# A helical minibinder against a DUF2383 domain-containing protein from a Clostridiaceae bacterium

Target sequence: MYERTIDSLNQLILNQEEMIESYGRLIKDLEDHELKGILKKVQESHFAQMMVMSDRIIELGGEPKFDMGLIGTIDDMRYNHDRKKDLTDLENARICLDAEKFFVEKLSLFETDEIDTTSLELIQKSVNMQQENIKQLEEYINKKEVMQ

Starting binder sequence: SAMELAFEIYEELLRIKARARENGIKLSDDDEDRLNRRMARLVVAGADGGDPDEEEIEEIRELLAEFREEVS

A model of the two together, with the target as the first chain:
């Protein structure tokens, strides 16, 4: 029985959905088209990972679970950053970077011996994909901070 | 919103895939990939704050209808 794997993947697809929805809200507030492009690519990668993980849940005989209207890590960080002023593009980029690092940590918690090999490979691919996105986002932030 | 529509469409696709599995039907990998890319574009377009592209939505719905019939 793959009950633990299905439960783990359902927690992960919920986290993917939270990130996708949060990017949808955040990107609209940005002015810099370079940053918008980077974050749209990151958003797209979360959607691709969600699709692959959902497909795996179905392969294992489970039911993928979705819940619209989610408030996620990015939204929490934006709300708590400074309620009295608008966030700059650089501040939003920093928030996204921190949220993505947290997301990678969460993915890594599910890389356990209780998860079957095929599902572990999917999780590892997600880690690798988001680490590449993190690197691109770090390069953007470093470039903009040096230019200040 | 385009984001809500995209997730509604994706949820329907997942039901179709679950039915395919129950019936022992394998959907075309190429057709799934094309549909997934179209849906990803819809999600990303929603981030720009505009209305959904009606032509893109219709193409997605046509593909879904083909999958639904295939797994019947």
């Amino acid at each position: 029985m793959y009950e633990r794997t299905i439960d783990s993947l359902n927690q992960l697809i919920l986290n993917q959905e939270e990130m996708i929805e949060s990017y949808g809200r955040l990107i609209k507030d940005l002015e810099d088209h370079e940053l918008k492009g980077i974050l749209k690519k990151v958003q797209e990668s979360h959607f691709a990972q969600m699709m692959v993980m959902s497909d795996r849940i179905i392969e294992l005989g489970g039911e993928p679970k979705f819940d619209m209207g989610l408030i996620g890590t990015i939204d929490d960080m934006r709300y708590n950053h400074d309620r009295k002023k608008d966030l700059t593009d650089l501040e939003n980029a920093r928030i996204c970077l921190d949220a993505e690092k947290f997301f990678v940590e969460k993915l890594s918690l599910f890389e356990t011996d209780e998860i079957d090999t095929t599902s572990l490979e999917l999780i590892q691919k997600s880690v690798n994909m988001q680490q590449e996105n993190i690197k691109q986002l770090e390069e953007y932030i470093n470039k903009k901070e040096v230019m200040q | 919103s385009a984001m809500e529509l995209a997730f509604e469409i994706y949820e329907e696709l997942l039901r179709i895939k679950a039915r395919a599995r129950e019936n022992g039907i394998k959907l075309s990998d190429d057709d799934e990939d094309r549909l997934n890319r179209r849906m990803a574009r819809l999600v990303v377009a929603g981030a720009d704050g505009g209305d959904p592209d009606e032509e893109e939505i219709e193409e997605i719905r046509e593909l879904l209808a083909e999958f639904r019939e295939e797994v019947s």

Neither the structures nor the outcomes were measured: each interface was generated by a model, and its effect on binding was predicted from that model.

## Positions 7 and 43, on helices 1 and 2

The first variant carried two mutations, F to E at position 7 and V to N at position 43, with the starting design as the template. In the template, binder F7 on helix 1 lay against target residues E17, I20, M50 and M68, a mostly nonpolar patch. Binder V43 on helix 2 sat against target Q43 and F47. The pair was strongly disfavored by the calculation, and the template stayed as it was. No reliable placement emerged for either new side chain, so there were no contacts to compare. A likely reason is that E7 brought a negative charge to a greasy surface that also contains the acidic E17, although the variant cannot separate this from the effect of polar N43.

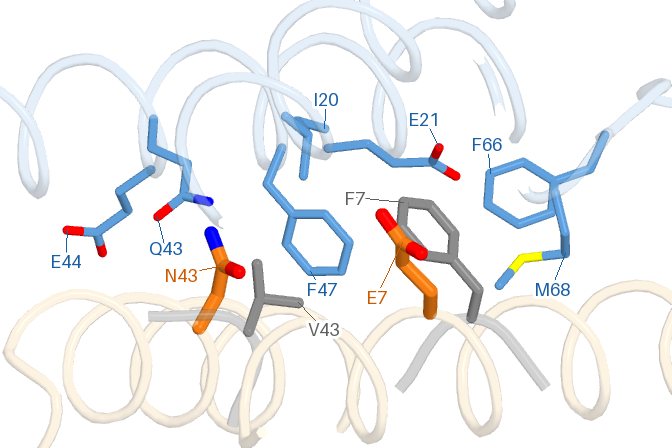
The F to E mutation at position 7 and V to N at position 43, with the old side chains in gray, the new ones in orange and target residues including I20, F47, F66 and M68 in blue. Each close-up shows one of several predicted models, with close polar atoms joined by dashes; only those that persist from model to model count as bonds in the text.

## Position 21 and the backbone at I58 and E59

The next variant combined R to H at position 21 with E to D at position 56. Binder R21, on helix 1, packed against target I58 and E59 and hydrogen-bonded to the backbone of both. Binder E56, on helix 3, had no lasting contact with the target. Predicted affinity was higher, and both mutations were carried into the template. H21 still packed against I58 and E59 but no longer made the hydrogen bonds, while binder E4 lost its contact with target M68 and binder L14 lost I58. Fewer contacts accompanied a better prediction, so the contacts do not explain the gain, nor do they show which mutation mattered.

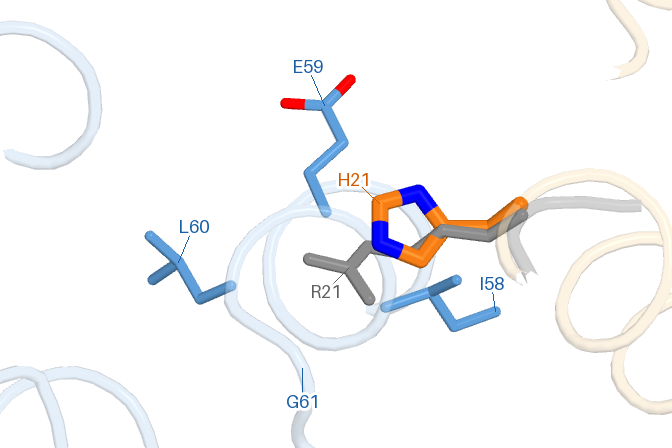
The R to H mutation at position 21, shown with target residues I58, E59, L60 and G61.

## Position 40, beside E44 and F47

A single mutation followed, A to T at position 40. This helix 2 residue faced the target's F47, and the small alanine offered little beyond a methyl group. The calculation favored the change, and T40 joined the template. The new side chain packed against target E44 instead of F47. Binder L14 regained I58, while Y10 gave up a hydrogen bond to target S54 and K17 kept its salt bridge with D55 but no longer packed against it. Threonine is larger than alanine and carries a hydroxyl group, which probably suits the polar surface near E44.

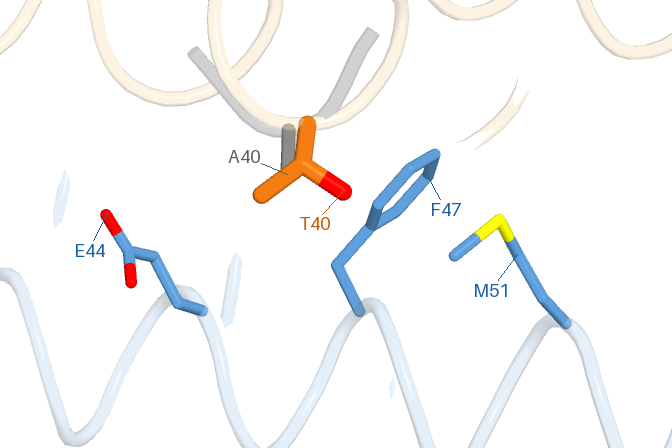
The A to T mutation at position 40, shown with target residues E44, F47 and M51.

## Positions 17 and 44, facing D55 and K40

Two mutations came together here: K to R at position 17 and V to M at position 44. Binder K17 formed a salt bridge with target D55, and binder V44 packed against target K40 and E44. Predicted affinity fell, and the template was kept. The binder settled in a different pose, with R17 against target F66 and M68 and M44 against V52. Arginine keeps the positive charge of lysine, so charge alone does not account for the drop. The longer side chain of M44 may have fitted poorly in the original arrangement, but the shared change leaves this open.

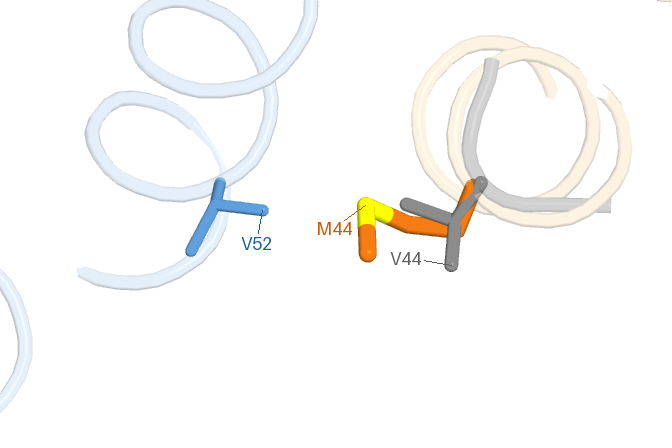
The V to M mutation at position 44, with the old binder laid onto the new pose and target residue V52 shown.

## Position 43, against F47

This variant changed only V to I at position 43, where the valine packed against target F47. The calculation saw essentially no difference, and the template did not change. I43 touched target I20 and Q43 as well as F47. The extra methylene group added nonpolar reach, yet the added contacts brought no predicted benefit; valine may already fill this spot well enough.

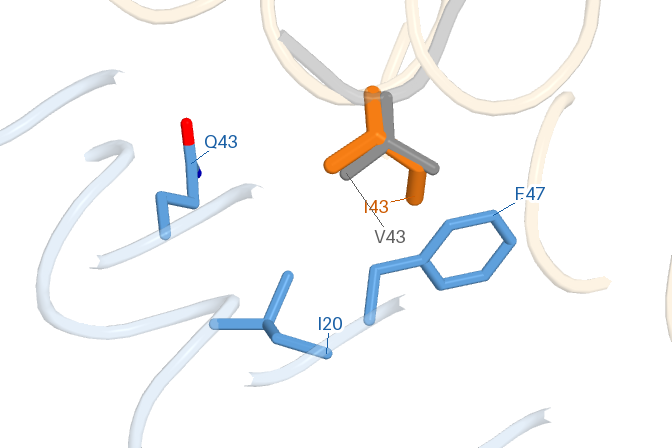
The V to I mutation at position 43, shown with target residues I20, Q43 and F47.

## Positions 3, 11 and 39, across both helices

Three mutations were combined: M to L at position 3, E to M at position 11 and M to F at position 39. In the template, binder M3 packed against target I20 and E21, E11 against F66, and M39 against F47. The calculation strongly disfavored the set, so none was carried forward. L3 made only weak contact with I20, E21 and G24, and F39 held no steady contact at all, while M11 stayed on F66. Binder L14 also lost I58 and F66, though H21 gained a hydrogen bond to the backbone of I58. The bulky, rigid ring of F39 may not have fitted where flexible methionine did, but the three effects cannot be separated.

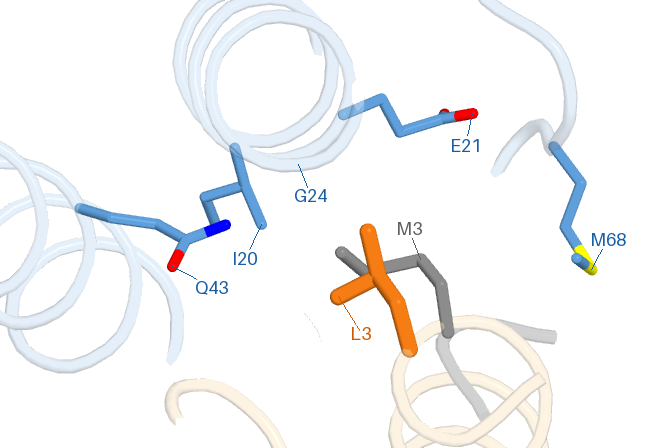
The M to L mutation at position 3, shown with target residues I20, E21, G24, Q43 and M68.

## Position 7, over M50, F66 and M68

Another triple variant changed F to M at position 7, E to N at position 8 and L to Y at position 13. Binder F7 packed against target E17, I20, M50, F66 and M68, whereas E8 and L13 made no steady contact with the target. Predicted affinity rose, and all three mutations entered the template. M7 kept M50, F66 and M68 but gave up E17 and I20; N8 and Y13 remained out of contact. Elsewhere, binder Y10 gained F47, A18 gained I58, and H21 gained a hydrogen bond to the backbone of E59. In exchange, M3 lost I20, V44 lost E44 and A47 lost I27. Methionine preserves the nonpolar character that this patch seems to need, but the improvement belongs to the trio, not demonstrably to M7.

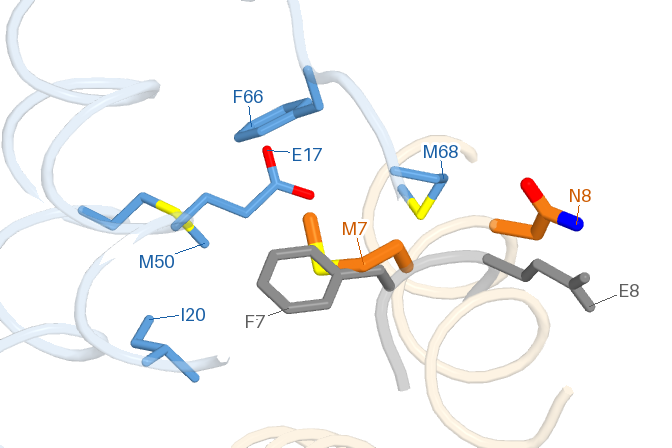
The F to M mutation at position 7 and E to N at position 8, shown with target residues E17, I20, M50, F66 and M68.

## Position 44, beside Q43

Here V became A at position 44. In the updated template, binder V44 packed against target Q43. The calculation disfavored the change, and valine was retained. A44 no longer held any steady target contact, probably because its side chain is too short. Binder L14 also lost S54 and I58, and M3 exchanged E21 for I20. New contacts from V43 to target Q43 and a hydrogen bond from Y10 to S54 did not make up the difference in the prediction.

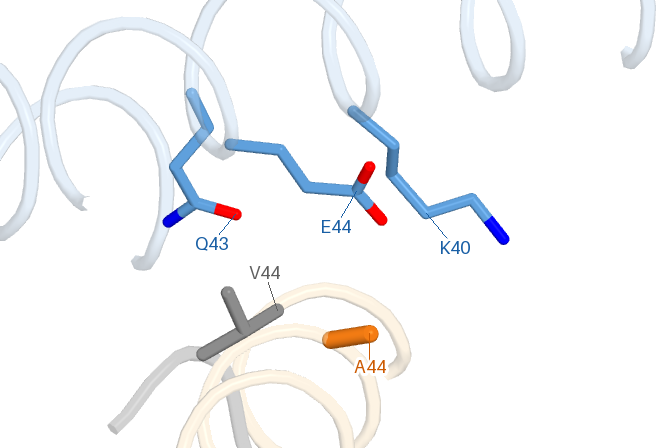
The V to A mutation at position 44, shown with target residues K40, Q43 and E44.

## Positions 7, 10, 17, 47 and 48, along helices 1 and 2

The next variant joined M to L at position 7, K to Y at position 17 and D to W at position 48. Binder M7 covered target M50, F66 and M68; K17 packed against D55 and formed a salt bridge with it; and D48 paired its charge with K40 while hydrogen-bonding to target Q43. The combination was heavily disfavored, leaving the template intact. The model gave no dependable pose from which to read new contacts. Y17 and W48 each removed a charge that had faced its opposite on the target, which is a plausible cause, while the part played by L7 is unclear.

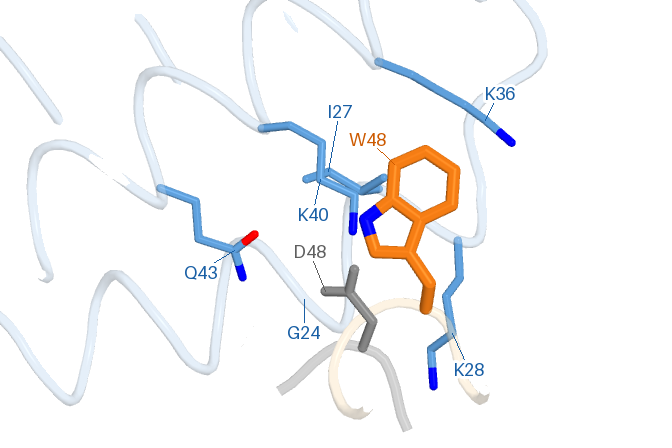
The D to W mutation at position 48, laid onto the earlier design's pose, with target residues including K40 and Q43 shown.

Next came M to E at position 7, Y to M at position 10 and A to R at position 47. Binder M7 packed against M50, F66 and M68, Y10 against F47, M50, M51 and F66, and A47 against I20. Predicted affinity was far lower, and the template was again kept. The new side chains could not be placed with confidence. E7 and R47 both put charge where the template had nonpolar contacts, a likely cost, and M10 removed an aromatic ring.

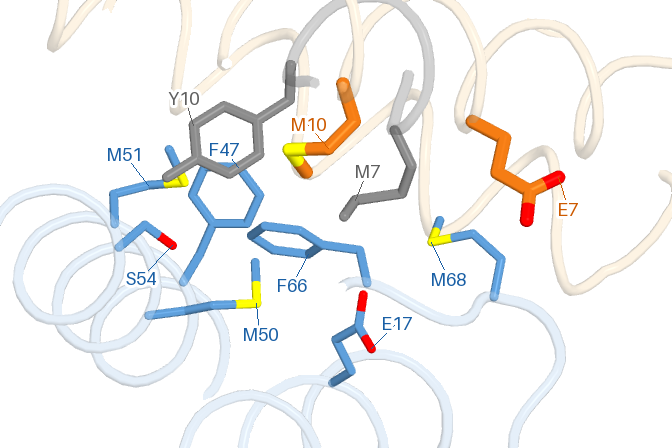
The Y to M mutation at position 10 and M to E at position 7, shown with target residues including F47, M50, M51, F66 and M68.

Position 47 was then changed alone, from A to Y. The alanine packed against target I20. This single mutation was strongly disfavored, and A47 remained. Y47 made only slight contact with target E21, G24, K28 and Q43. Binder A18 lost I58, and D48 lost its hydrogen bond to Q43. The large tyrosine ring was probably too bulky for the space alanine occupied.

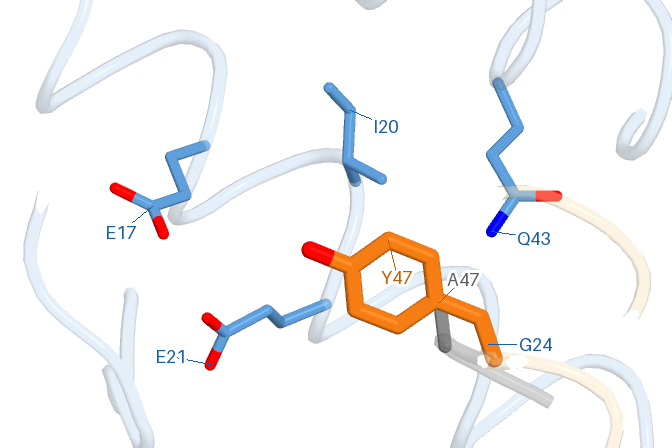
The A to Y mutation at position 47, shown with target residues E17, I20, E21, G24 and Q43.

A further triple variant placed H at position 7 instead of M, K at position 47 instead of A, and E at position 48 instead of D. The template contacts were the same nonpolar patch for M7, I20 for A47, and K40 and Q43 for D48. The calculation marked the variant down severely, and nothing was carried forward. Its interface was too uncertain for contacts to be assigned. E48 preserved the negative charge, so the likelier burden is polar H7 or long, charged K47, though neither was isolated.

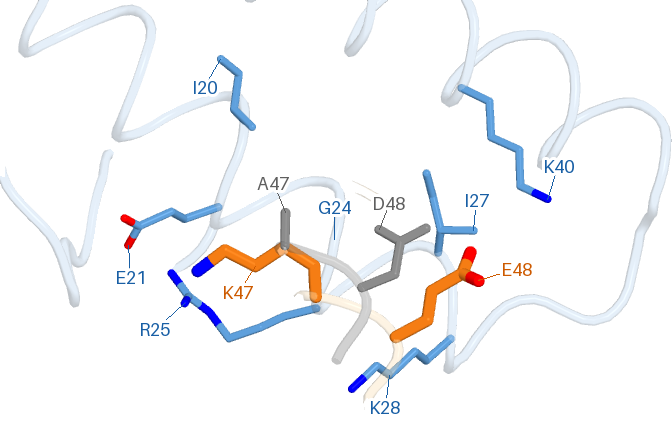
The A to K mutation at position 47 and D to E at position 48, shown with target residues including I20, E21, G24, K28 and K40.

## Positions 39, 14 and 40, near F47 and I58

M to L at position 39 was tested by itself. Binder M39 packed against target F47. Predicted affinity was lower, and methionine stayed in the template. L39 still packed against F47, so its own contact does not explain the decline. Changes elsewhere were mixed: M7 lost M50 and L14 lost I58, while Y10 gained a hydrogen bond to S54 and H21 one to the backbone of I58. M3 moved from E21 to I20. Leucine's stiffer, branched shape may have suited this site less well.

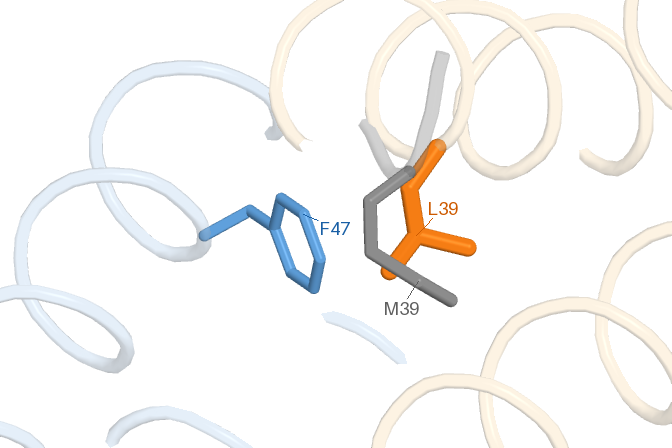
The M to L mutation at position 39, shown with target residue F47.

The following variant paired L to F at position 14 with T to S at position 40. Binder L14 packed against target S54, I58, P64 and F66, and T40 against E44 and F47. The calculation disfavored the pair, and the template was unchanged. F14 kept all its former contacts and added M51 and D55, but S40 lost E44. Binder Y10 exchanged its contact with F47 for packing and a hydrogen bond at S54, A18 lost I58, and M3 moved from E21 to I20. The larger ring at position 14 may have displaced its neighbors, although the smaller S40 could also have contributed.

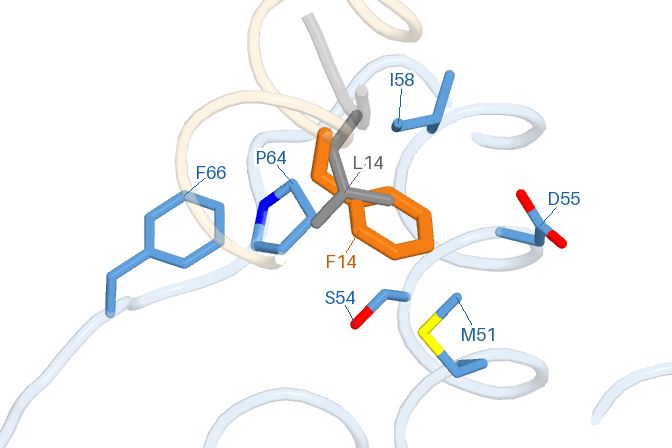
The L to F mutation at position 14, shown with target residues M51, S54, D55, I58, P64 and F66.

## Positions 11, 4, 47 and 44, from F66 to K40

E to S at position 11 was a single mutation. Binder E11 packed against target F66. Predicted affinity declined, and E11 was kept. S11 still touched F66, so the local contact offers no clear explanation. Nearby, M7 gained E17 but lost M50, L14 lost I58, and M3 moved from E21 to I20; Y10 gained a hydrogen bond to the backbone of M50.

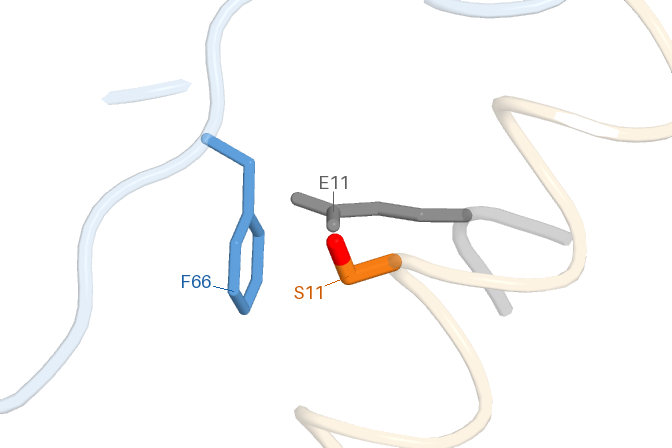
The E to S mutation at position 11, shown with target residue F66.

Another pair changed E to L at position 4 and A to N at position 47. Binder E4 packed against target M68, and A47 against I20. The calculation strongly disfavored the variant, and both template residues stayed. L4 remained on M68. N47 packed against I27, hydrogen-bonded to Q43 and made a backbone-to-backbone hydrogen bond with K28. Binder L14, however, lost S54, I58 and F66. Polar N47 may have traded a compact nonpolar fit for hydrogen bonds that did not repay the loss, but L4 clouds that reading.

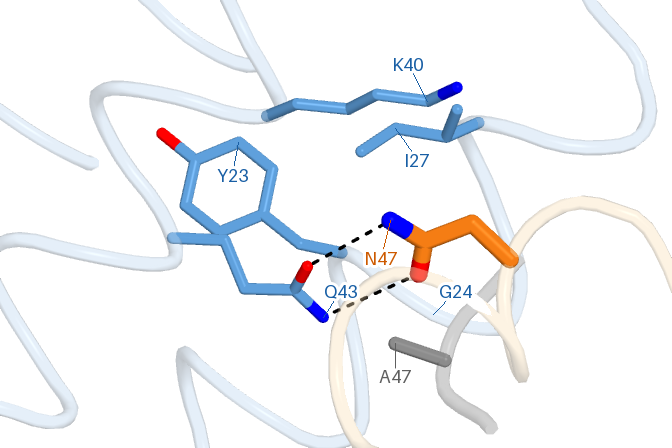
The A to N mutation at position 47, with the old binder laid onto the new pose and target residues Y23, G24, I27, K40 and Q43 shown.

The last variant combined E to R at position 11 with V to G at position 44. Binder E11 lay against target F66, and V44 against Q43. Predicted affinity dropped sharply, and neither mutation was accepted. R11 kept F66, while G44 made only faint contact with K40 and E44. L14 and A18 both lost I58, and H21 lost its hydrogen bond to the backbone of E59. Glycine has no side chain with which to replace valine's packing, a probable contributor alongside the charge reversal at position 11.

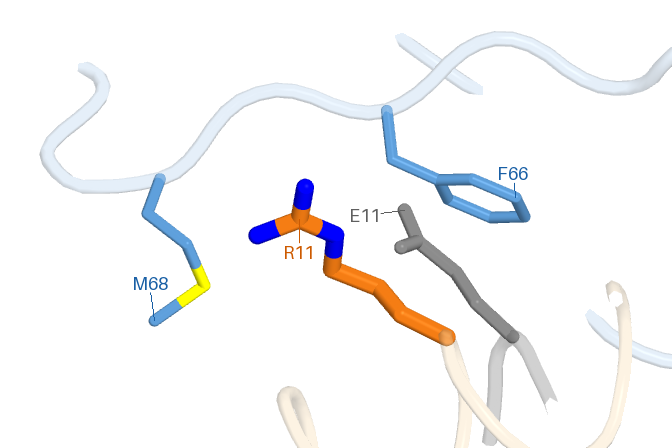
The E to R mutation at position 11, shown with target residues F66 and M68.

## The selected interface

The best design overall was the template carrying H21 and D56, T40, and M7, N8 and Y13. The calculation favored it strongly over the starting design, with a confident predicted interface.

Final binder sequence: SAMELAMNIYEEYLRIKARAHENGIKLSDDDEDRLNRRMTRLVVAGADGGDPDEEDIEEIRELLAEFREEVS

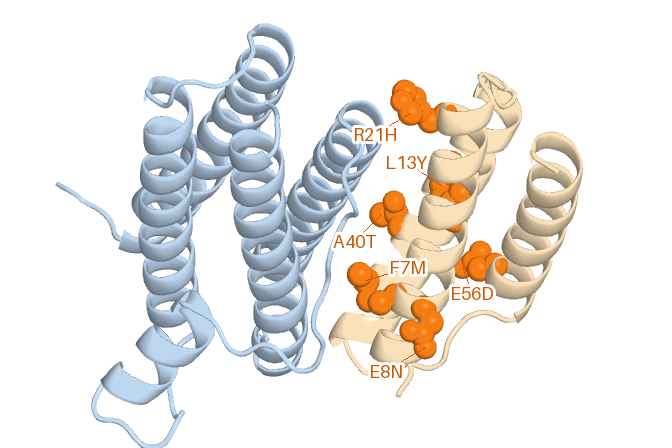
The whole final complex, with the target in pale blue, the binder in pale orange and the side chains that differ from the start as orange spheres.

## What this target wants from a binder

The predictions favor a nonpolar helix 1 face over target M50, F66 and M68. Methionine at position 7 belonged to the best design, while every variant with a charged or polar residue there fared badly, always alongside other mutations. Y10 and L14 extend this face toward F47 and I58; their replacements were disfavored, but only in combinations.

On helix 2, the clearest lessons come from single mutations. Position 47 favors small alanine over bulky tyrosine, and the polar or charged alternatives also did poorly in combinations. Position 44 favors valine over shorter alanine, position 39 favors methionine over leucine, and position 43 accepts either valine or isoleucine. Threonine is preferred to alanine at position 40, beside E44 and F47.

Charge matters at the edges. K17 facing D55 and D48 facing K40 are worth keeping, though their individual value was never isolated. E11 is also favored over serine, for reasons the contacts leave unclear, and histidine at position 21 is a reasonable choice whose benefit remains tied to D56. The main things to avoid are charge in the nonpolar patch, bulk at position 47 and loss of side-chain reach at position 44.